Researcher: The target is a TusA family sulfurtransferase from Plesiomonas: MEMIQIDLSALRCPQLLLQAKKTLRMYPDAAMVVFYLSGSAELHDLLRLALAQGWCVSHEHEQALSRWRVQLNRRSSDSQGVVS

The starting binder is a nanobody: QVQLVESGGGLVQAGGSLRLSCAASGFTFSTYAMAWFRRAPGKEREFVAAISPNGGTTYYADSVKGRFTISRDHAKNTVSLQMNSLRPEDTAVYYCAAARILPIGGNPEKYVDYWGQGTRVTVSA

Modelled complex:
Amino acid sequence: MEMIQIDLSALRCPQLLLQAKKTLRMYPDAAMVVFYLSGSAELHDLLRLALAQGWCVSHEHEQALSRWRVQLNRRSSDSQGVVS
Amino acid sequence: QVQLVESGGGLVQAGGSLRLSCAASGFTFSTYAMAWFRRAPGKEREFVAAISPNGGTTYYADSVKGRFTISRDHAKNTVSLQMNSLRPEDTAVYYCAAARILPIGGNPEKYVDYWGQGTRVTVSA
């Protein structure tokens, strides 16, 4: 079970979204991708991107670290690039 | 007992090639990203290359892009760095590193959990 964790909290939009898109393209077989980010505007943009690409998404604020943790889970067996 | 043991360092002429290897033990190799860093004399340690836990994606510092290739072998629990077209500025101690989280745009050492002891590479003119 492959889990990839990427900290984007040093980035802001638009660079954060560009890197998030690049990451998702670069890890086509990952079962789970986790992104860390600092701002709520970046959170909303990332959530829209992930949902549009068919990921199951959850998020939480890590208060001690003042950051958002966004978890993308790949849908099971029907996730091989078929999206509607 | 986590161990990262580098090998393959040595003296090589400019333009030459060298292959570094890092043997990992004491942790679940397949769940860690692996990386190489280097420290040149009198300088701070810098990021060289990283490879994702599944081996599907690689990252390189601009200074080595196109010349160095990182790879990993899950059967042998090793990560390797093939270094081609070496130049004197590549002279450094090279360190193997293991991390669960990959920072982008920030401090590349932020999430390194384990470091190797280092192997010295000297590139002569």

Where do they meet?

Modeller: All structures and binding outcomes here are computed predictions, not experimental findings. Numbering is sequential along each chain, without an antibody scheme. The binder's CDR3 runs along the target strand from I4 to D7, with binder L102 and I104 making backbone hydrogen bonds to it. CDR2 meets target E2, I4, M26 and Y27.

Researcher: Binder S52 in CDR2 rests on target Y27, and I101 in CDR3 on target Q5, D7 and Y36. What is expected of S52->W + I101->F?

Modeller: Probably much weaker binding, with no reliable pose. The larger rings may crowd the interface, but neither swap can be singled out.

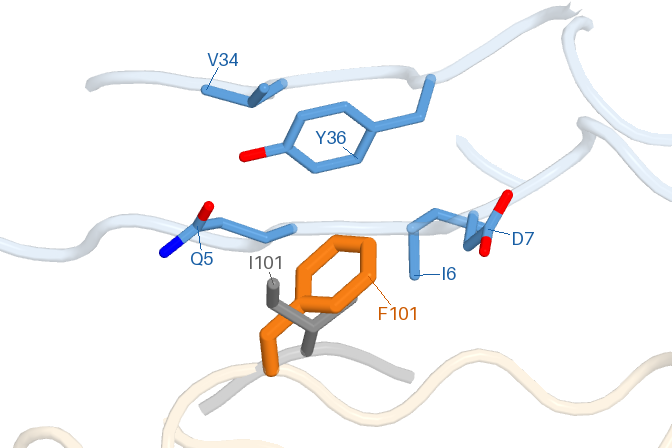
I101->F laid onto the earlier pose near target Q5, D7 and Y36, with the old side chain gray, the new one orange and the target blue. Throughout, dashed lines are the polar contacts of just the one model drawn; the text counts only contacts that most of the models share.

Researcher: Binder Y111 in CDR3 hydrogen-bonds to target D7 and R67, and I101 lies against the strand. Does I101->V + Y111->T tend to improve or spoil binding?

Modeller: It tends to spoil predicted binding badly, leaving the pose uncertain. Threonine may be too short to reach tyrosine's partners, though valine could contribute to the loss.

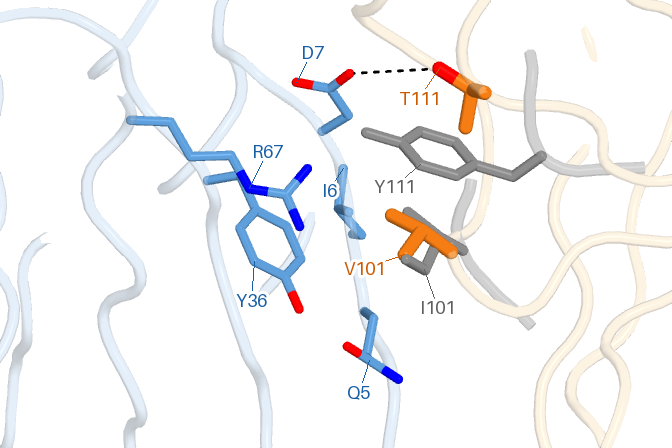
I101->V + Y111->T near target D7, Y36 and R67.

Researcher: Binder T57 in CDR2 touches target M26 and Y27, while I104 touches target I6, L8 and Q19. Does T57->I + I104->M tighten or loosen the modelled complex?

Modeller: It tightens it, and this candidate becomes the incumbent, the base for further swaps. I57 adds target T23, while M104 keeps its predecessor's contacts. Binder N54 gains hydrogen bonds to target M26 and Y27, and binder K110 loses its salt bridge to target D7. Better nonpolar packing against the helix is plausible, but the credit cannot be divided.

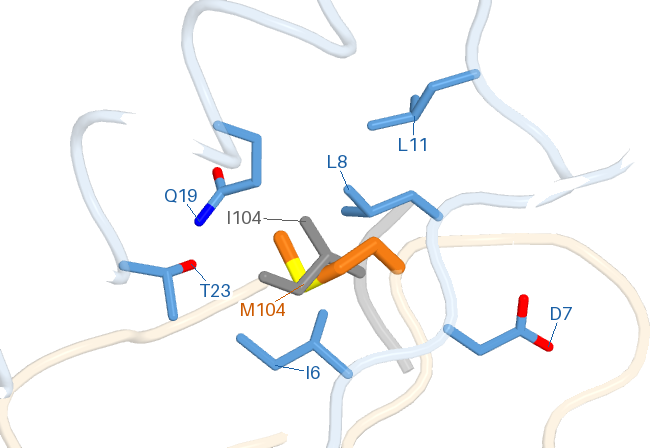
I104->M near target I6, L8, L11 and Q19.

Researcher: Binder I101 now touches target Q5, I6 and Y36. What is expected of I101->F alone?

Modeller: Probably greatly diminished binding. No dependable pose emerges, suggesting that this spot cannot accommodate the ring.

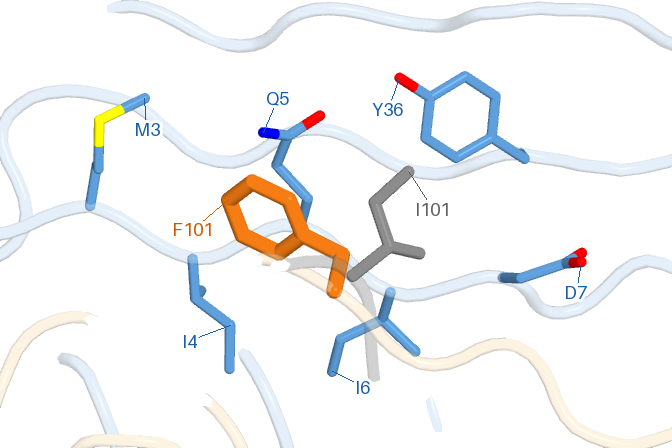
I101->F laid onto the earlier pose near target Q5, I6 and Y36.

Researcher: Binder I57 sits against target T23, M26 and Y27. Does reverting it, I57->T, improve or spoil binding?

Modeller: It is predicted to spoil it severely. Threonine only grazes target K22 and M26, and the return of binder K110's salt bridge does not compensate. Since M104 is still present, isoleucine itself appears important, probably because it covers the helix better than a small polar residue.

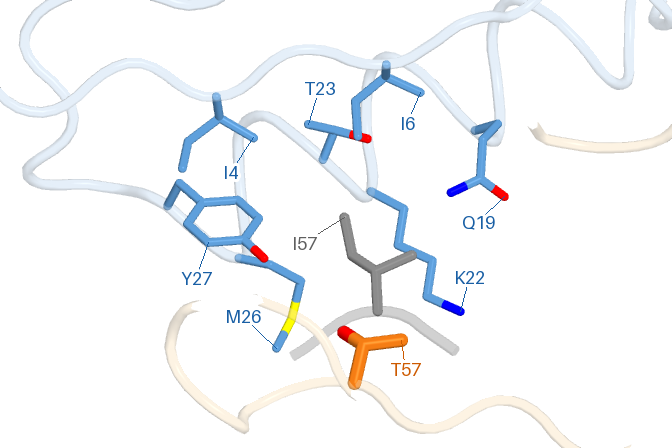
I57->T near target K22, T23, M26 and Y27.

Researcher: Binder G56 in CDR2 just brushes target K22 and M26. Does G56->V tighten or loosen the complex?

Modeller: It loosens the modelled complex. Valine reaches target M26, and CDR3 gains some packing, but binder P53 leaves target I4 and binder N54 loses its bond to the M26 backbone. The added side chain may distort the loop.

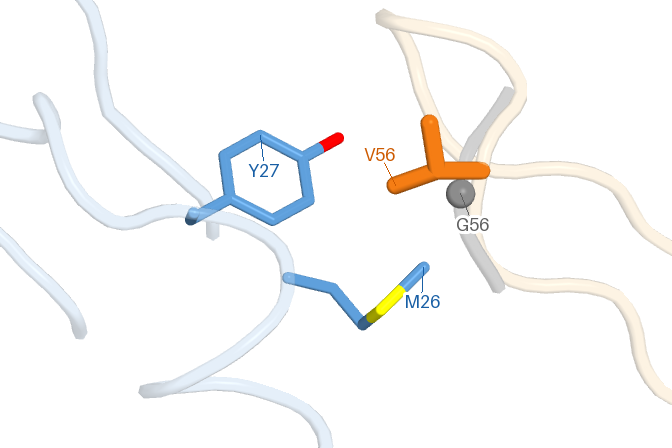
G56->V beside target M26 and Y27.

Researcher: What is expected of G56->Y at that same lightly engaged glycine?

Modeller: Probably diminished binding. Tyrosine also rests on target M26, and the contacts do not explain the decline.

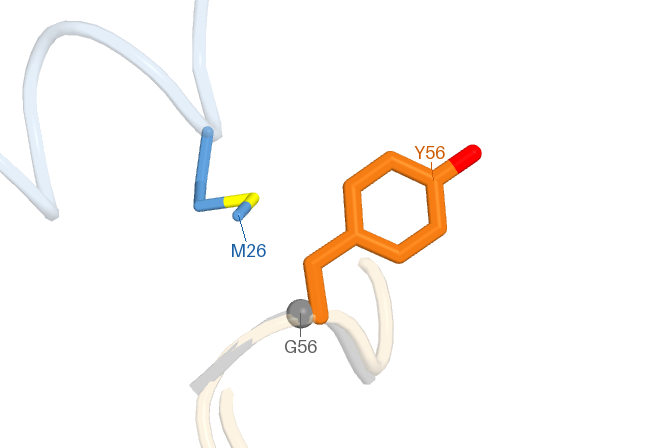
G56->Y beside target M26.

Researcher: Binder L102 pairs its backbone with target Q5 and D7 and touches I6. Does L102->V help or hurt?

Modeller: It tends to hurt predicted binding. Valine keeps those contacts and adds target I4, which binder P53 loses, while binder Y59 gains target L11. Branching nearer the backbone may shift how the loops sit.

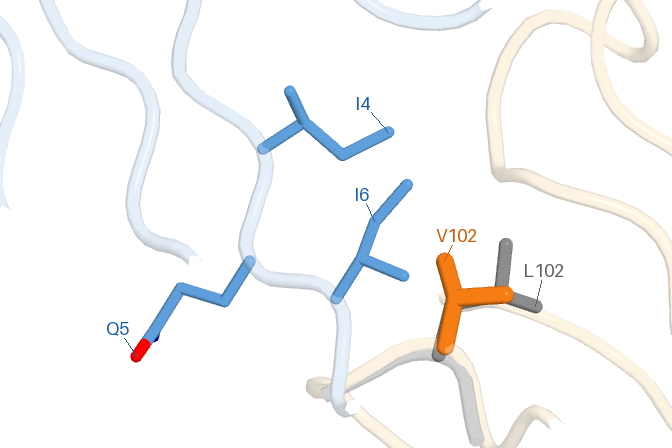
L102->V along target I4, Q5 and I6.

Researcher: With binder I101 on target Q5, I6 and Y36, and Y111 bonded to target D7 and R67, does I101->F + Y111->R tighten or loosen the complex?

Modeller: It loosens the modelled complex greatly, leaving no trustworthy placement. Target R67 might repel arginine, but phenylalanine alone already causes a large loss.

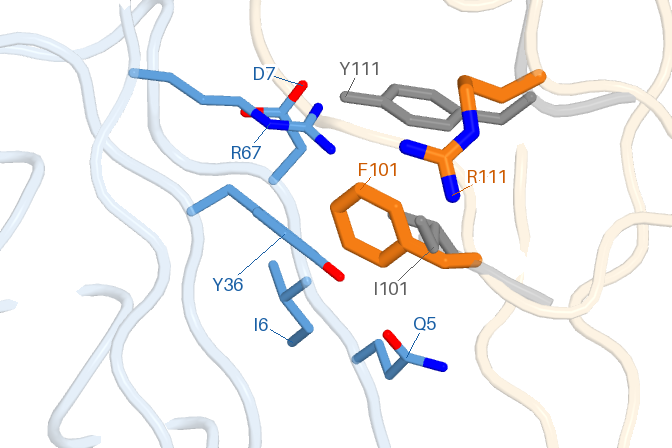
I101->F + Y111->R laid onto the earlier pose near target D7, Y36 and R67.

Researcher: What is expected of I101->V alone, shortening the side chain against target Q5, I6 and Y36?

Modeller: Probably about unchanged binding, so the incumbent keeps isoleucine. Valine holds the same contacts, and binder N54 gains a hydrogen bond to target E2. This points to Y111->T as the problem in the earlier pair, although the background differs.

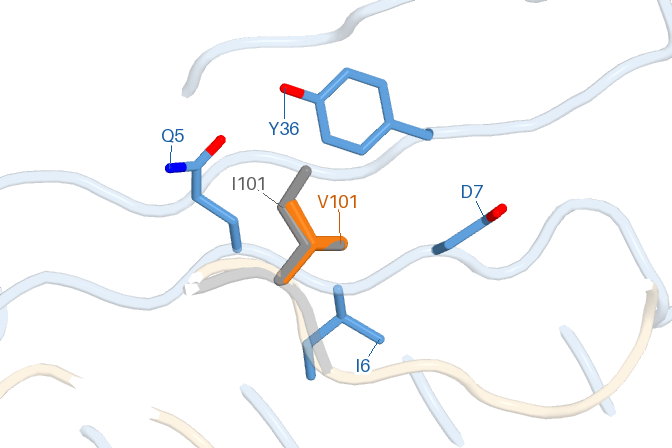
I101->V near target Q5, I6 and Y36.

Researcher: Binder I57 covers target T23, M26 and Y27. Does I57->L improve or spoil binding?

Modeller: It seems to do neither in the predictions, so I57 stays. Leucine trades target Y27 for K22, suggesting that either aliphatic shape suits this helix surface.

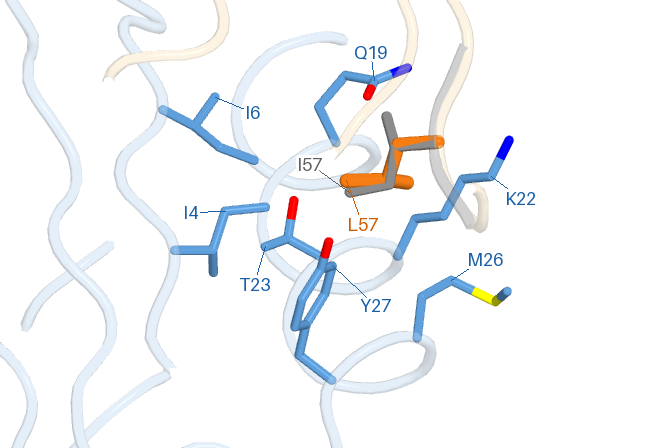
I57->L near target K22, T23, M26 and Y27.

Researcher: Binder P53 in CDR2 leans on target I4, and I101 on target Q5, I6 and Y36. Does P53->Y + I101->F tighten or loosen the complex?

Modeller: The modelled complex loosens sharply, and its arrangement is uncertain. Phenylalanine could account for that, so this says little about tyrosine.

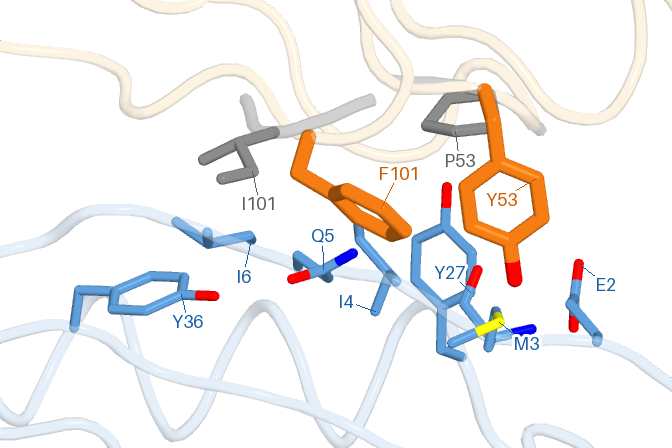
P53->Y + I101->F laid onto the earlier pose near target I4, Q5 and Y36.

Researcher: What is expected of G56->I, where glycine skims target K22 and M26?

Modeller: Probably much weaker binding. Isoleucine meets target M26, as valine and tyrosine do. All fare worse despite different sizes, so the loop may need a backbone shape that glycine adopts most easily.

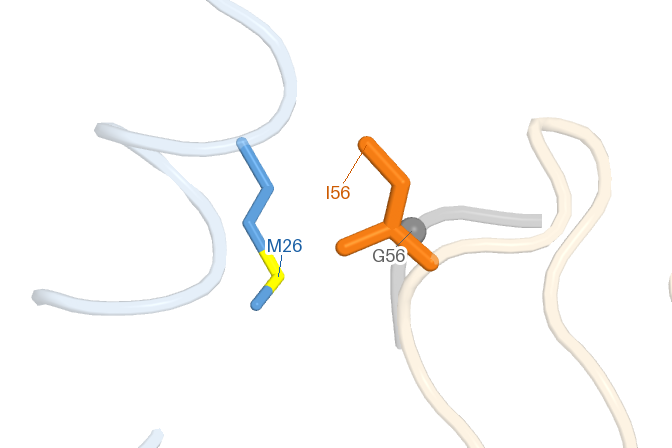
G56->I beside target M26.

Researcher: Binder P103 in CDR3 scarcely reaches target D7. Does P103->Q improve or spoil binding?

Modeller: It improves predicted binding greatly, and this candidate becomes the incumbent. Glutamine lies against target D7 and hydrogen-bonds to it. Binder I57 gains target K22 and M104 trades target L8 for L11, while binder I101 and L102 lose their packing with target I6. The likely benefit is a hydrogen-bond donor for the aspartate, which proline cannot supply.

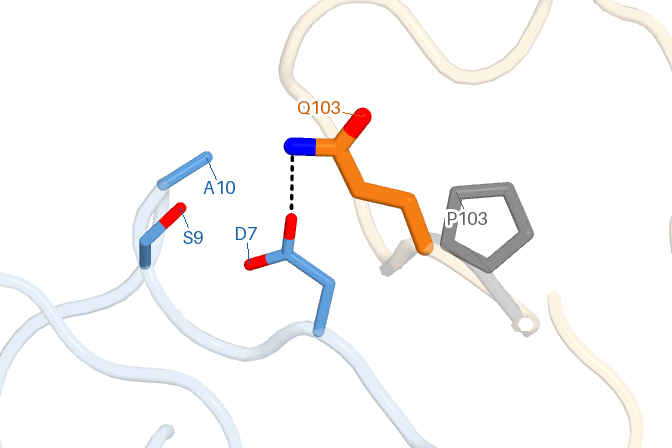
P103->Q near target D7, S9 and A10.

Researcher: Binder R100 in CDR3 makes only glancing contact with target Q5. Does R100->D tighten or loosen the complex?

Modeller: It loosens the modelled complex greatly, with no credible pose. So faint a contact does not explain that. Arginine may support the loop, or a negative charge may be unwelcome in a loop that binds target D7.

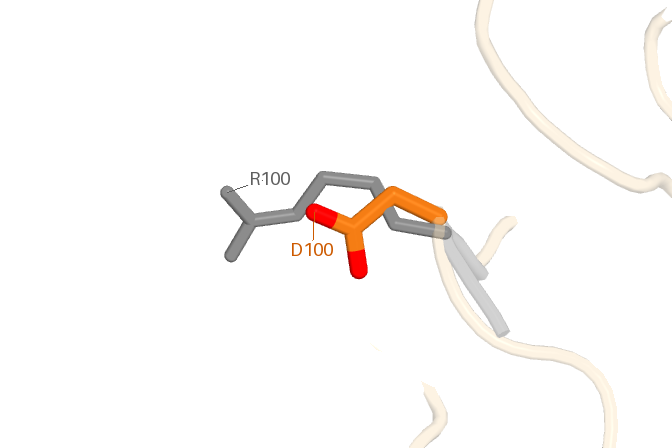
R100->D laid onto the earlier pose, with no target residue close enough to draw.

Researcher: Binder P53 touches target I4, and I101 now touches target Q5 and Y36. What is expected of P53->I + I101->L?

Modeller: Probably greatly diminished binding, and the binder cannot be placed reliably. Losing proline's rigidity or moving the branch point at 101 could be responsible, but neither swap is isolated.

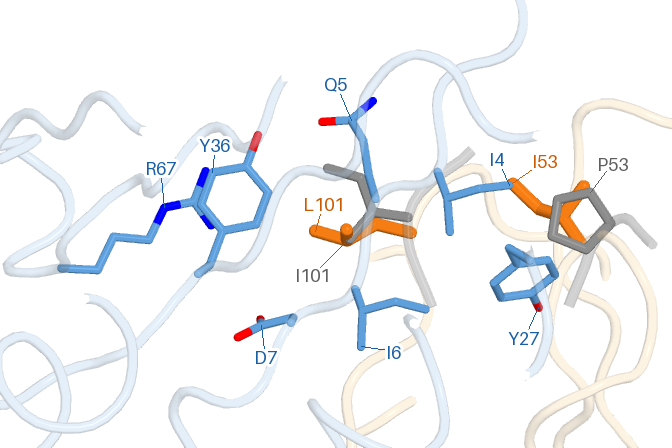
P53->I + I101->L near target I4, Q5, Y27 and Y36.

Researcher: Which design is best overall?

Modeller: The one carrying T57->I + P103->Q + I104->M, which has a confidently modelled interface and is predicted to bind far better than the start: QVQLVESGGGLVQAGGSLRLSCAASGFTFSTYAMAWFRRAPGKEREFVAAISPNGGITYYADSVKGRFTISRDHAKNTVSLQMNSLRPEDTAVYYCAAARILQMGGNPEKYVDYWGQGTRVTVSA

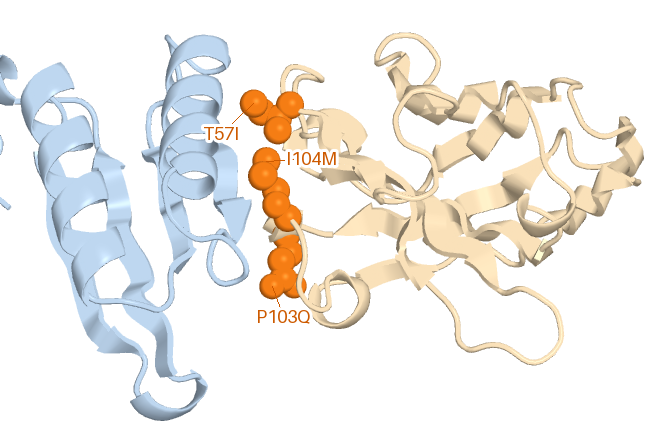
The whole final complex, with the target pale blue, the binder pale orange and side chains that differ from the start as orange spheres.

Researcher: What does this target want from a binder?

Modeller: The predictions favor a CDR3 whose backbone pairs with the target strand through positions 102 and 104, with Q103 and Y111 hydrogen-bonding to target D7. Binder position 101 suits isoleucine or valine, and 102 prefers leucine to valine. Methionine fits at 104, though its own benefit is unproven. In CDR2, they favor isoleucine or leucine at 57 against the target helix and glycine at 56, while S52, P53 and N54 engage the patch formed by target E2, I4 and Y27.

They disfavor phenylalanine at 101, threonine at 57, branched or aromatic side chains at 56, aspartate at 100 and probably threonine at 111. The salt bridge from binder K110 appears dispensable.